User: Which surface does this antibody Fv cover on its target, a DUF493 domain-containing protein from Succinimonas?

Target, possibly one domain of the protein: MIAAAFGEVLNFPCSVKFRFIGENSGELHDNVRKFFTEDLRIVPAEIAPGRISKNGRYLTLNVTVEVSSEDMMNTVYREGARVPLVVHVL

Starting VH and VL: VH: QVQLQQSGAELVRPGTSVKVSCKASGYDFRSDAIQWIKQRPGQGLEWIGVILAGYGIVDYNANFKGKATLTADKSSSIVYMQLSSLTSDDSAVYFCARMDLGEGYGFHYWGQGTTLTVSS VL: DVVMTQTPLSLPVSLGDQASISCSSSQSVVDYDGETQVHWYLQKPGQSPKLLIYKVSNRLSGVPDRFSGSGSGTYFTLKISRVEAEDLGVYFCSQDTEDSITFGGGTKLEIK

Structure prediction before any mutation:
């Protein structure tokens, strides 16, 4: 869930926590990290594991990053879901 | 090559606690999710919970919250299940198991089981 | 919680018979990947369960082709075309999704 509605209350730049739910493999963390560092050219403040699904197949990565604009936020939500092994960005 | 080796059988008294181990021979410790399953004699299989061994992140079947505690020793690739306040209902065979994370289907790998007998 | 109902509880056979075991789920068991997560295991006496069929119909490598799985929605079937002595034991169906892992009650395949 996004902490605030898009374009409504956020004063940019701001710190946002995104939840990347993806397949639980050794590559997931690096795929998500590279999305930010290589595609968006931003270094996240933290990428931390959150929850493991009951079947063990899906891991949530909590990514805390400074977001500079609504366009960046929309890009993370849209393009983050296309990152290899990622199934949802919330 | 994937192997899950469990600790040996336990005979314990009611009201005590016991800790069962499961050593994983895996190459991706951070993504290694170990499941625990209970089987009472003549009864089906009951899922207890999961631990993501590299991170120590857990989730439980609601029926086992407060009964089972899953932990991991990251340096040795061993996960543990502690069962507390033991009663005769806890007498069972306990398995550790894991999925093939690359394919994401069923419990492909099982430990040999640990028999727990709670006897007064 | 998803209930997996397995029938029959006991299935006596002669060697060479066809055997059929059914499993139904109380609700859909589709995971994030859009695939039905119903699996079949065989447990021989004194052993741990062994995976035979995953995702309804996919045989695990090394499982004989006399084993077949089928089904859709909430109803699933395991068939053995010609039962051999090594096939005897207890069969379990299961489902596993991000929210739930449950097993059927088991079917004992045994000699008449």
């Amino acid at each position: 869930m996004i902490a605030a509605a898009f374009g409504e209350v956020l004063n940019f730049p701001c710190s946002v926590k995104f939840r990347f739910i993806g397949e639980n493999s050794g590559e997931l963390h690096d795929n998500v990290r590279k999305f930010f560092t290589e595609d968006l050219r931003i270094v996240p403040a933290e990428i931390a594991p959150g929850r493991i699904s009951k079947n063990g197949r899906y891991l949530t990565l909590n990514v805390t990053v400074e977001v500079s604009s609504e366009d960046m936020m929309n890009t993370v939500y849209r393009e983050g879901a296309r990152v290899p092994l990622v199934v949802h960005v919330l | 090559q994937v192997q899950l080796q469990q600790s040996g059988a336990e005979l314990v008294r009611p009201g005590t606690s016991v800790k069962v181990s499961c050593k994983a021979s895996g190459y991706d410790f951070r993504s290694d999710a170990i499941q625990w399953i209970k089987q009472r004699p003549g009864q089906g299989l009951e899922w207890i919970g999961v631990i993501l061994a590299g991170y120590g992140i857990v989730d439980y079947n609601a029926n086992f919250k407060g009964k089972a505690t899953l932990t991991a020793d990251k340096s040795s690739s061993i996960v543990y299940m502690q069962l507390s306040s033991l009663t005769s209902d806890d007498s069972a065979v306990y398995f550790c198991a894991r999925m093939d994370l690359g394919e994401g289907y069923g419990f492909h790998y099982w430990g040999q089981g640990t028999t727990l007998t709670v006897s007064s | 919680d998803v209930v997996m109902t397995q029938t029959p509880l006991s299935l006596p056979v002669s060697l060479g018979d066809q055997a059929s075991i059914s499993c139904s789920s109380s609700q859909s068991v589709v995971d994030y990947d859009g695939e039905t997560q119903v699996h079949w295991y065989l447990q021989k006496p004194g052993q741990s369960p062994k995976l035979l069929i995953y995702k309804v119909s996919n045989r695990l490598s090394g499982v004989p082709d006399r084993f077949s799985g089928s089904g859709s929605g909430t109803y699933f079937t395991l068939k053995i075309s010609r039962v051999e002595a090594e096939d005897l034991g207890v069969y379990f169906c299961s489902q596993d999704t991000e929210d739930s892992i449950t097993f059927g009650g088991g079917t004992k395949l045994e000699i008449k």

Expert: It covers the target's K54–N55–G56–R57 loop, the flanking strands bearing I52, Y58 and L59, and nearby N24, P49 and H88. Every structure and binding effect here is computed, not measured. Numbering is sequential along each chain, and residues without a VH or VL label are the target's. Each candidate is compared with the baseline, the best design so far.

User: What does VH A33→I + VH L52→G + VH G104→A do? The alanine touches target G56, the leucine meets I52 and L59, and the glycine's backbone hydrogen-bonds to R57.

Expert: The candidate ranks lower, with no reliable placement on the target. Isoleucine may crowd G56 while glycine strips away hydrophobic contact, but the effects cannot be separated.

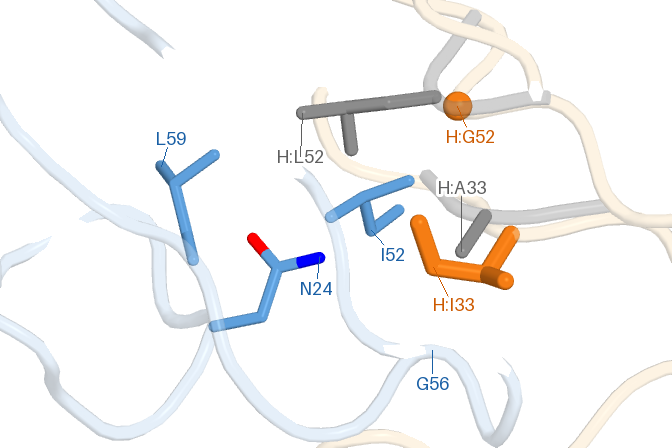
VH A33→I + VH L52→G near target I52, G56 and L59, with old side chains gray, new ones orange and target residues blue. Throughout, dashed lines are the polar contacts of just the one model drawn; the text counts only contacts that most of the models share.

User: And VH R30→H + VH G104→R + VL D31→E? VH R30 has no lasting contact, VH G104 bonds to R57, and VL D31 bonds to N55 and Y58 and salt-bridges R57.

Expert: The set is predicted to be neutral, so the baseline stands. The histidine makes no lasting contact either. The new arginine adds a hydrogen bond to N24's backbone, while glutamate keeps the salt bridge but loses the Y58 bond. Gain and loss may cancel.

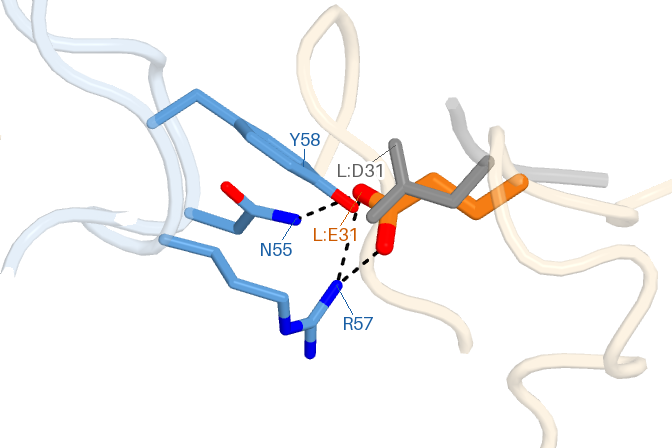
VL D31→E beside target N55, R57 and Y58.

User: What about VL E98→R alone, in CDR-L3? The glutamate pairs with target K54, backbone to backbone.

Expert: It ranks higher and becomes the baseline. The backbone pairing persists, while hydrogen bonds from VL D31 to Y58 and VL T97 to N55 drop out. These contacts do not explain the gain; perhaps arginine eases repulsion within an acidic binder loop.

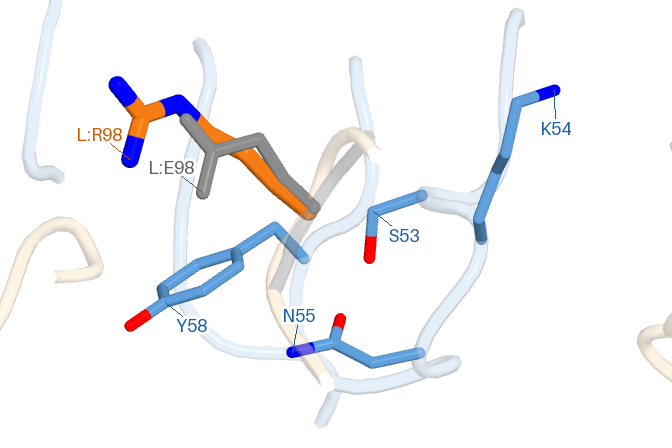
VL E98→R with target S53, K54, N55 and Y58.

User: Consider VH S31→R + VH L52→I + VL R98→V + VL I101→M. In order, the old residues contact N24 and S25, I52 and L59, K54's backbone, and K54 and N55.

Expert: The modelled interaction gets much weaker, and no convincing complex forms. Longer or differently branched side chains may fit poorly around the target loop, though no single culprit emerges.

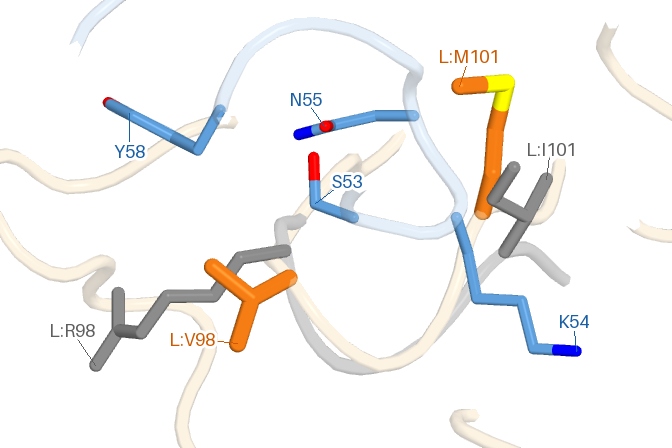
VL R98→V + VL I101→M near target K54 and N55.

User: How does VH I57→V + VL T97→D + VL D99→N fare? The isoleucine lies along target P49 to I52, the threonine pairs with N55's backbone, and the aspartate grazes K54.

Expert: It ranks far lower, without a dependable binding mode. Rearranging charge in CDR-L3 might disturb that loop's fit against K54 and N55.

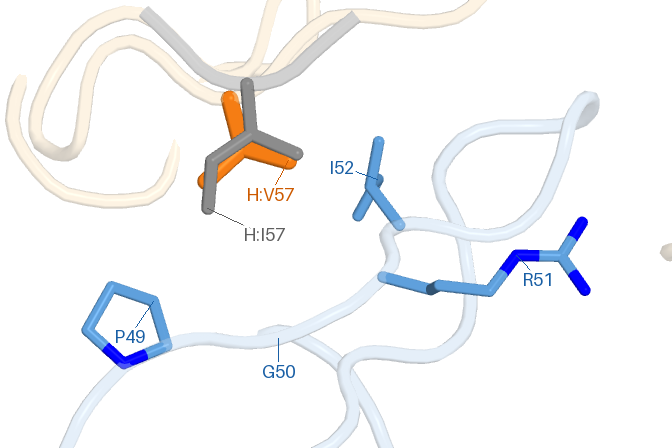
VH I57→V alongside target P49, G50, R51 and I52.

User: Take VH S31→G + VH M99→F + VL R98→I. The serine bonds to N24 through its backbone, the methionine rests on R57, and the arginine pairs with K54.

Expert: This is predicted to be strongly deleterious, leaving the docking uncertain. A rigid phenylalanine could crowd the target loop, or β-branched isoleucine could strain the K54 pairing.

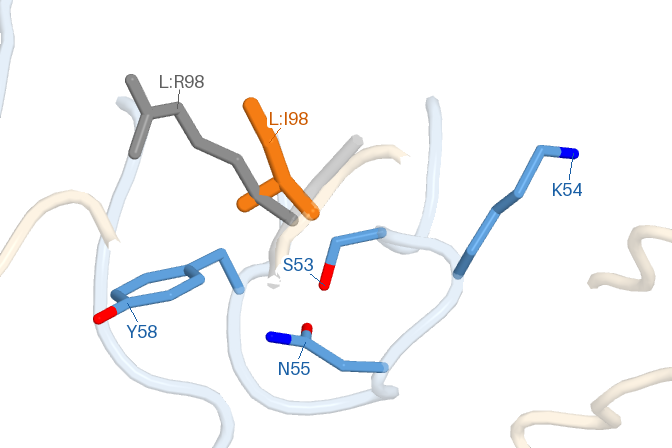
VL R98→I near target S53, K54, N55 and Y58.

User: What happens with VL Y32→E? This CDR-L1 tyrosine sits against target I21, Y58, V87 and H88.

Expert: That substitution alone makes the modelled interaction far weaker, with no trustworthy pose. The largely hydrophobic patch probably needs a broad ring, which a charged carboxylate cannot replace.

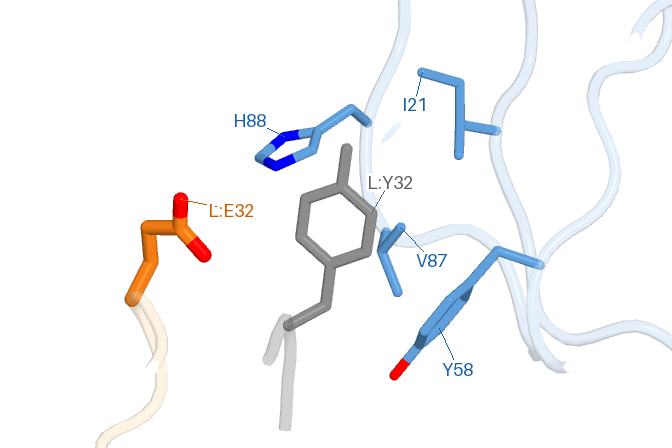
VL Y32→E laid onto the baseline pose, with target I21, Y58, V87 and H88.

User: And VH I57→V + VH G104→R + VL I101→V? These positions touch P49 to I52, R57, and K54 and N55, respectively.

Expert: The combination is predicted to be beneficial and is carried forward. Both valines keep most of the packing, while arginine reaches S25 and bonds to N24's backbone. VL D96 gains a hydrogen bond to N55, and VH Q35 loses its bond to K54. The added polar contacts may help, but both VH substitutions have appeared before without a gain, so context seems to matter.

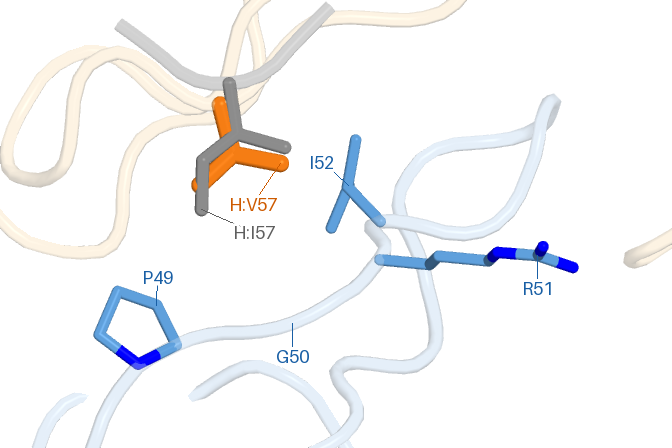
VH I57→V against target P49 to I52.

User: What of VH D32→L + VH M99→R + VH L101→E + VH R104→V? The methionine touches N55 and R57, and the arginine N24, S25 and R57. The others have no persistent contact.

Expert: The modelled interaction gets stronger, making this the baseline. VH R99 bonds to the backbones of N24 and G56, despite lying near the like-charged R57. VH V104 keeps the backbone bond to R57, VH Q35 regains K54, and VH L32 and VH E101 stay off the target. The new arginine plausibly takes over the old one's role at N24.

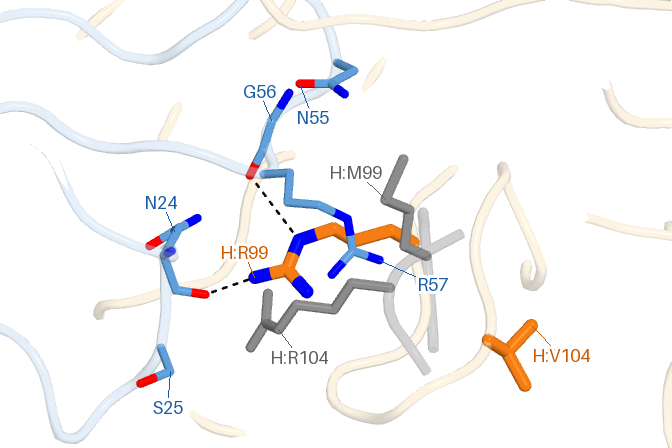
VH M99→R + VH R104→V near target N24, G56 and R57.

User: Now VH R99→I + VH F107→H + VL R98→Q + VL V101→E? VH R99 contacts N24, G56 and R57, and the phenylalanine brushes N55. VL R98 pairs with K54, and the valine touches K54 and N55.

Expert: The candidate ranks far lower. Isoleucine retains only the R57 contact, and histidine loses touch. Glutamine keeps the pairing and meets Y58, but glutamate scarcely reaches K54 or N55, and VL D96 loses its N55 bond. A looser hold on the loop may outweigh new bonds elsewhere to G26 and N55.

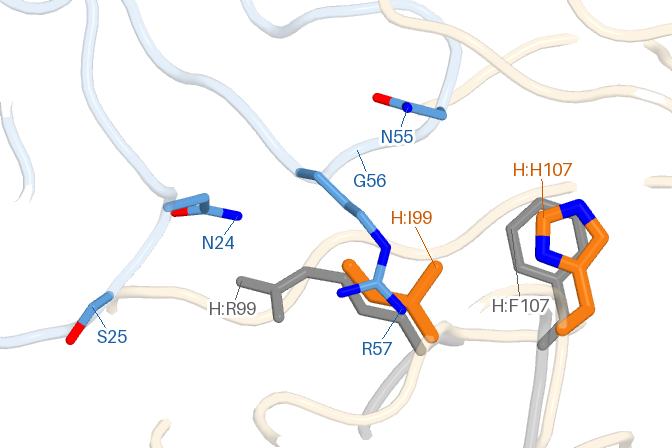
VH R99→I + VH F107→H near target N24, N55, G56 and R57.

User: Does VH G102→R matter? This CDR-H3 glycine only skims target R57.

Expert: It is predicted to be neutral and is not kept. The arginine finds no stable partner, and VH R99 trades its N24 and G56 bonds for one to N55. The new side chain probably faces solvent.

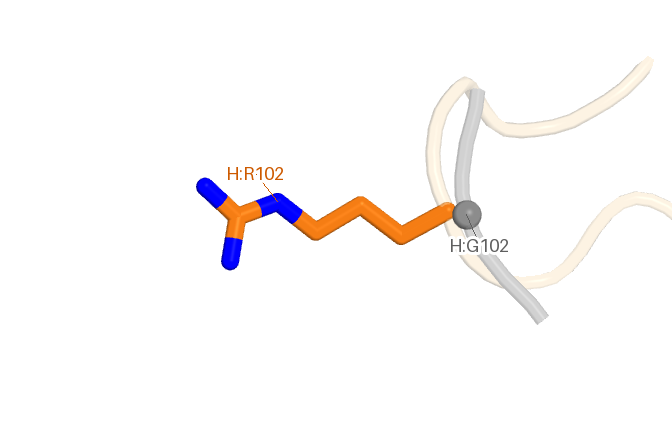
VH G102→R, with no target residue close enough to draw.

User: How about VH Q35→L + VH R99→S + VH D100→G? The glutamine bonds to the backbones of K54 and N55, the arginine to those of N24 and G56, and the aspartate grazes R57.

Expert: This ranks higher and becomes the baseline, despite giving up those bonds. Leucine lies against N55, serine against G56, and glycine still grazes R57. In CDR-H2, VH V50 gains I52, VH L52 gains N24 and VH Y55 gains L59, while some other packing fades. Smaller side chains may let the target settle closer, and removing arginine could relieve repulsion from R57.

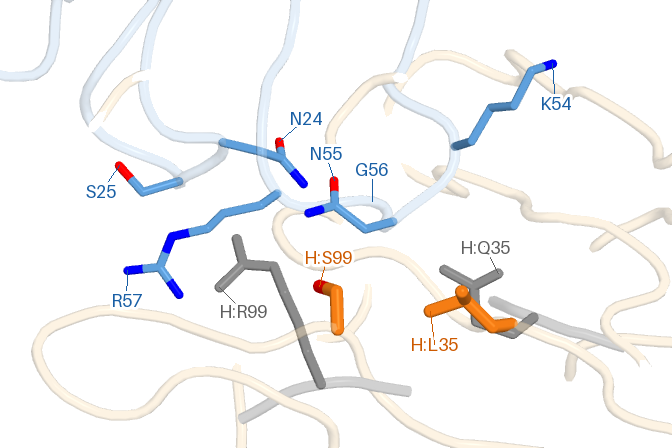
VH Q35→L + VH R99→S around target K54 to R57.

User: What follows from VL Y32→K + VL D96→N + VL T97→N? The tyrosine covers the I21 and H88 patch, and the other two hydrogen-bond to N55.

Expert: A large drop in predicted binding, with no settled pose. Losing the ring again is a likely cause, though the changes beside N55 may contribute.

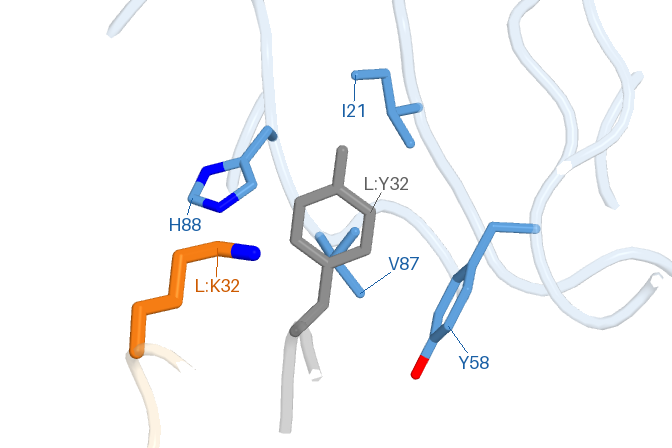
VL Y32→K superimposed on the baseline pose, with target I21, Y58, V87 and H88.

User: And VH F107→T + VL Y32→M + VL R98→N? The phenylalanine brushes N55, the tyrosine covers that same patch, and the arginine pairs with K54.

Expert: The modelled interaction gets much weaker. Threonine makes no lasting contact, asparagine keeps the pairing and touches S53, and methionine reaches I21, Y58 and H88 but misses V87. VL D96 also loses its N55 bond. Hydrophobicity alone may not replace the ring's shape.

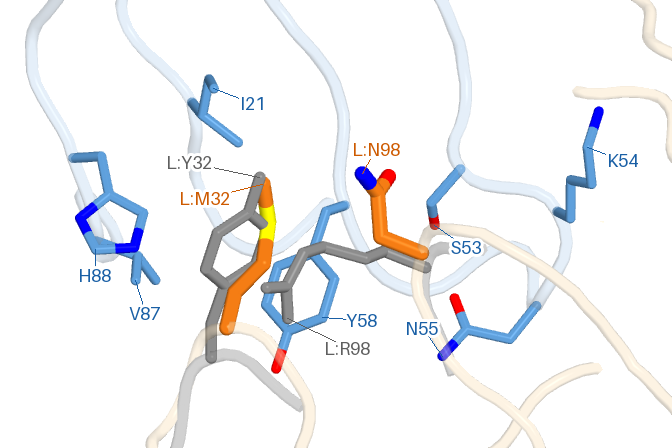
VL Y32→M + VL R98→N with target I21, K54, Y58, V87 and H88.

User: Consider VH V58→T + VH Y105→F + VL D31→N + VL D96→T. The valine skims I52, the tyrosine rests on R57, and both aspartates bond to N55, with VL D31 also touching Y58.

Expert: They are predicted to be strongly deleterious together, and the complex is poorly defined. Removing acids that face a positively charged loop could cost both attraction and hydrogen bonding.

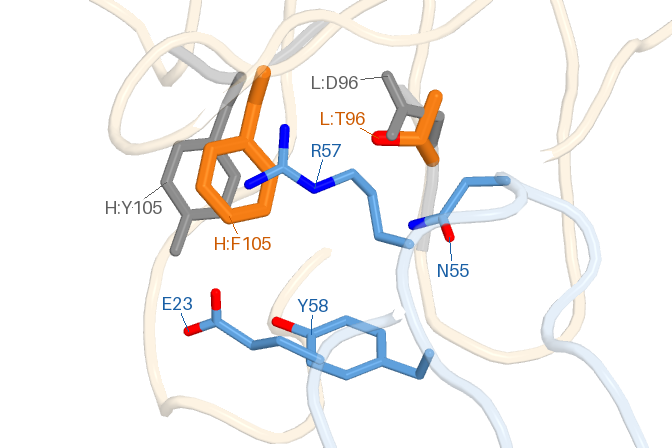
VH Y105→F + VL D96→T near target N55, R57 and Y58.

User: What about VH Y105→F + VL D99→N + VL S100→R? The tyrosine lies on R57, and both VL residues lightly touch K54.

Expert: This ranks far lower, with no credible docking. Added positive charge near K54 may repel the target. The lost tyrosine hydroxyl, shared with the previous candidate, is another suspect.

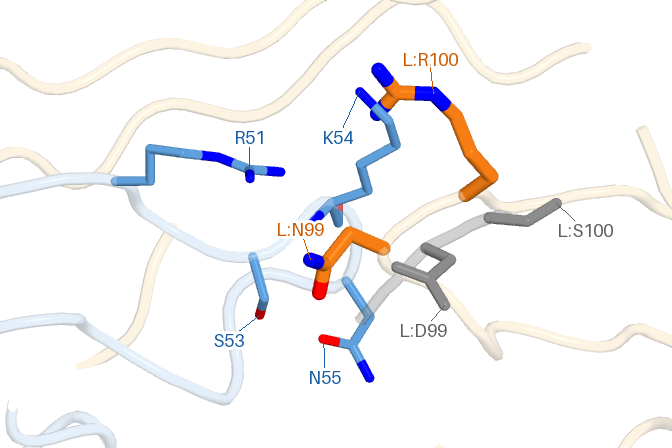
VL D99→N + VL S100→R placed on the baseline pose, near target K54 and N55.

User: And VH L52→I + VH V57→L + VL V101→D? The leucine contacts target N24, I52 and L59, the VH valine I52, and the VL valine N55.

Expert: The modelled interaction is far weaker. Isoleucine loses N24, the new leucine shifts from target I52 to P49 and R51, and VH S99 leaves G56. Aspartate still touches N55, but burying its charge may be costly, as may thinner packing around target I52.

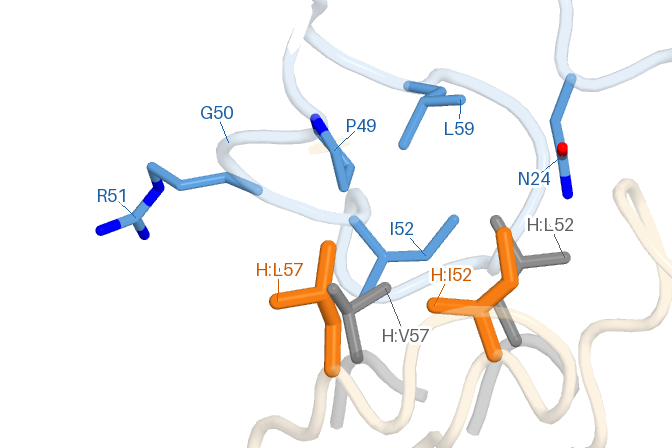
VH L52→I + VH V57→L near target P49, I52 and L59.

User: Which design is best overall, and what does this target want?

Expert: The baseline set by VH Q35→L + VH R99→S + VH D100→G ranks far above the start and has a confidently predicted interface. Relative to the start, it carries VH D32→L + VH Q35→L + VH I57→V + VH M99→S + VH D100→G + VH L101→E + VH G104→V + VL E98→R + VL I101→V.

Its sequence: VH: QVQLQQSGAELVRPGTSVKVSCKASGYDFRSLAILWIKQRPGQGLEWIGVILAGYGVVDYNANFKGKATLTADKSSSIVYMQLSSLTSDDSAVYFCARSGEGEVYGFHYWGQGTTLTVSS VL: DVVMTQTPLSLPVSLGDQASISCSSSQSVVDYDGETQVHWYLQKPGQSPKLLIYKVSNRLSGVPDRFSGSGSGTYFTLKISRVEAEDLGVYFCSQDTRDSVTFGGGTKLEIK

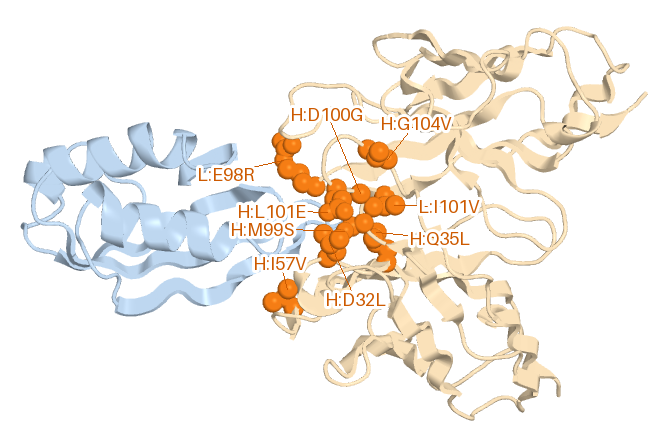
The whole final complex, with the target pale blue, the binder pale orange and side chains that differ from the start as orange spheres.

The predictions favor a close hold on the target's K54–R57 loop. VH D59 salt-bridges K54, VL D31 and VL D96 hydrogen-bond to N55, and VH Y105 rests on R57. Backbone bonds come from VL T97, VL R98, VH G102 and VH V104. Small VH A33 and VH S99 sit against G56, with aliphatic VH L35 and VL V101 against N55.

On the flanks, they favor hydrophobic VH V50, VH L52, VH Y55 and VH V57 over target P49, I52 and L59, and tyrosine at VL 32 over I21, Y58, V87 and H88. Only that tyrosine and arginine over glutamate at VL 98 are preferences shown by single substitutions. Combined changes suggest avoiding acids at VL 101, reshaping VH L52, and removing the aspartates that face K54 and N55.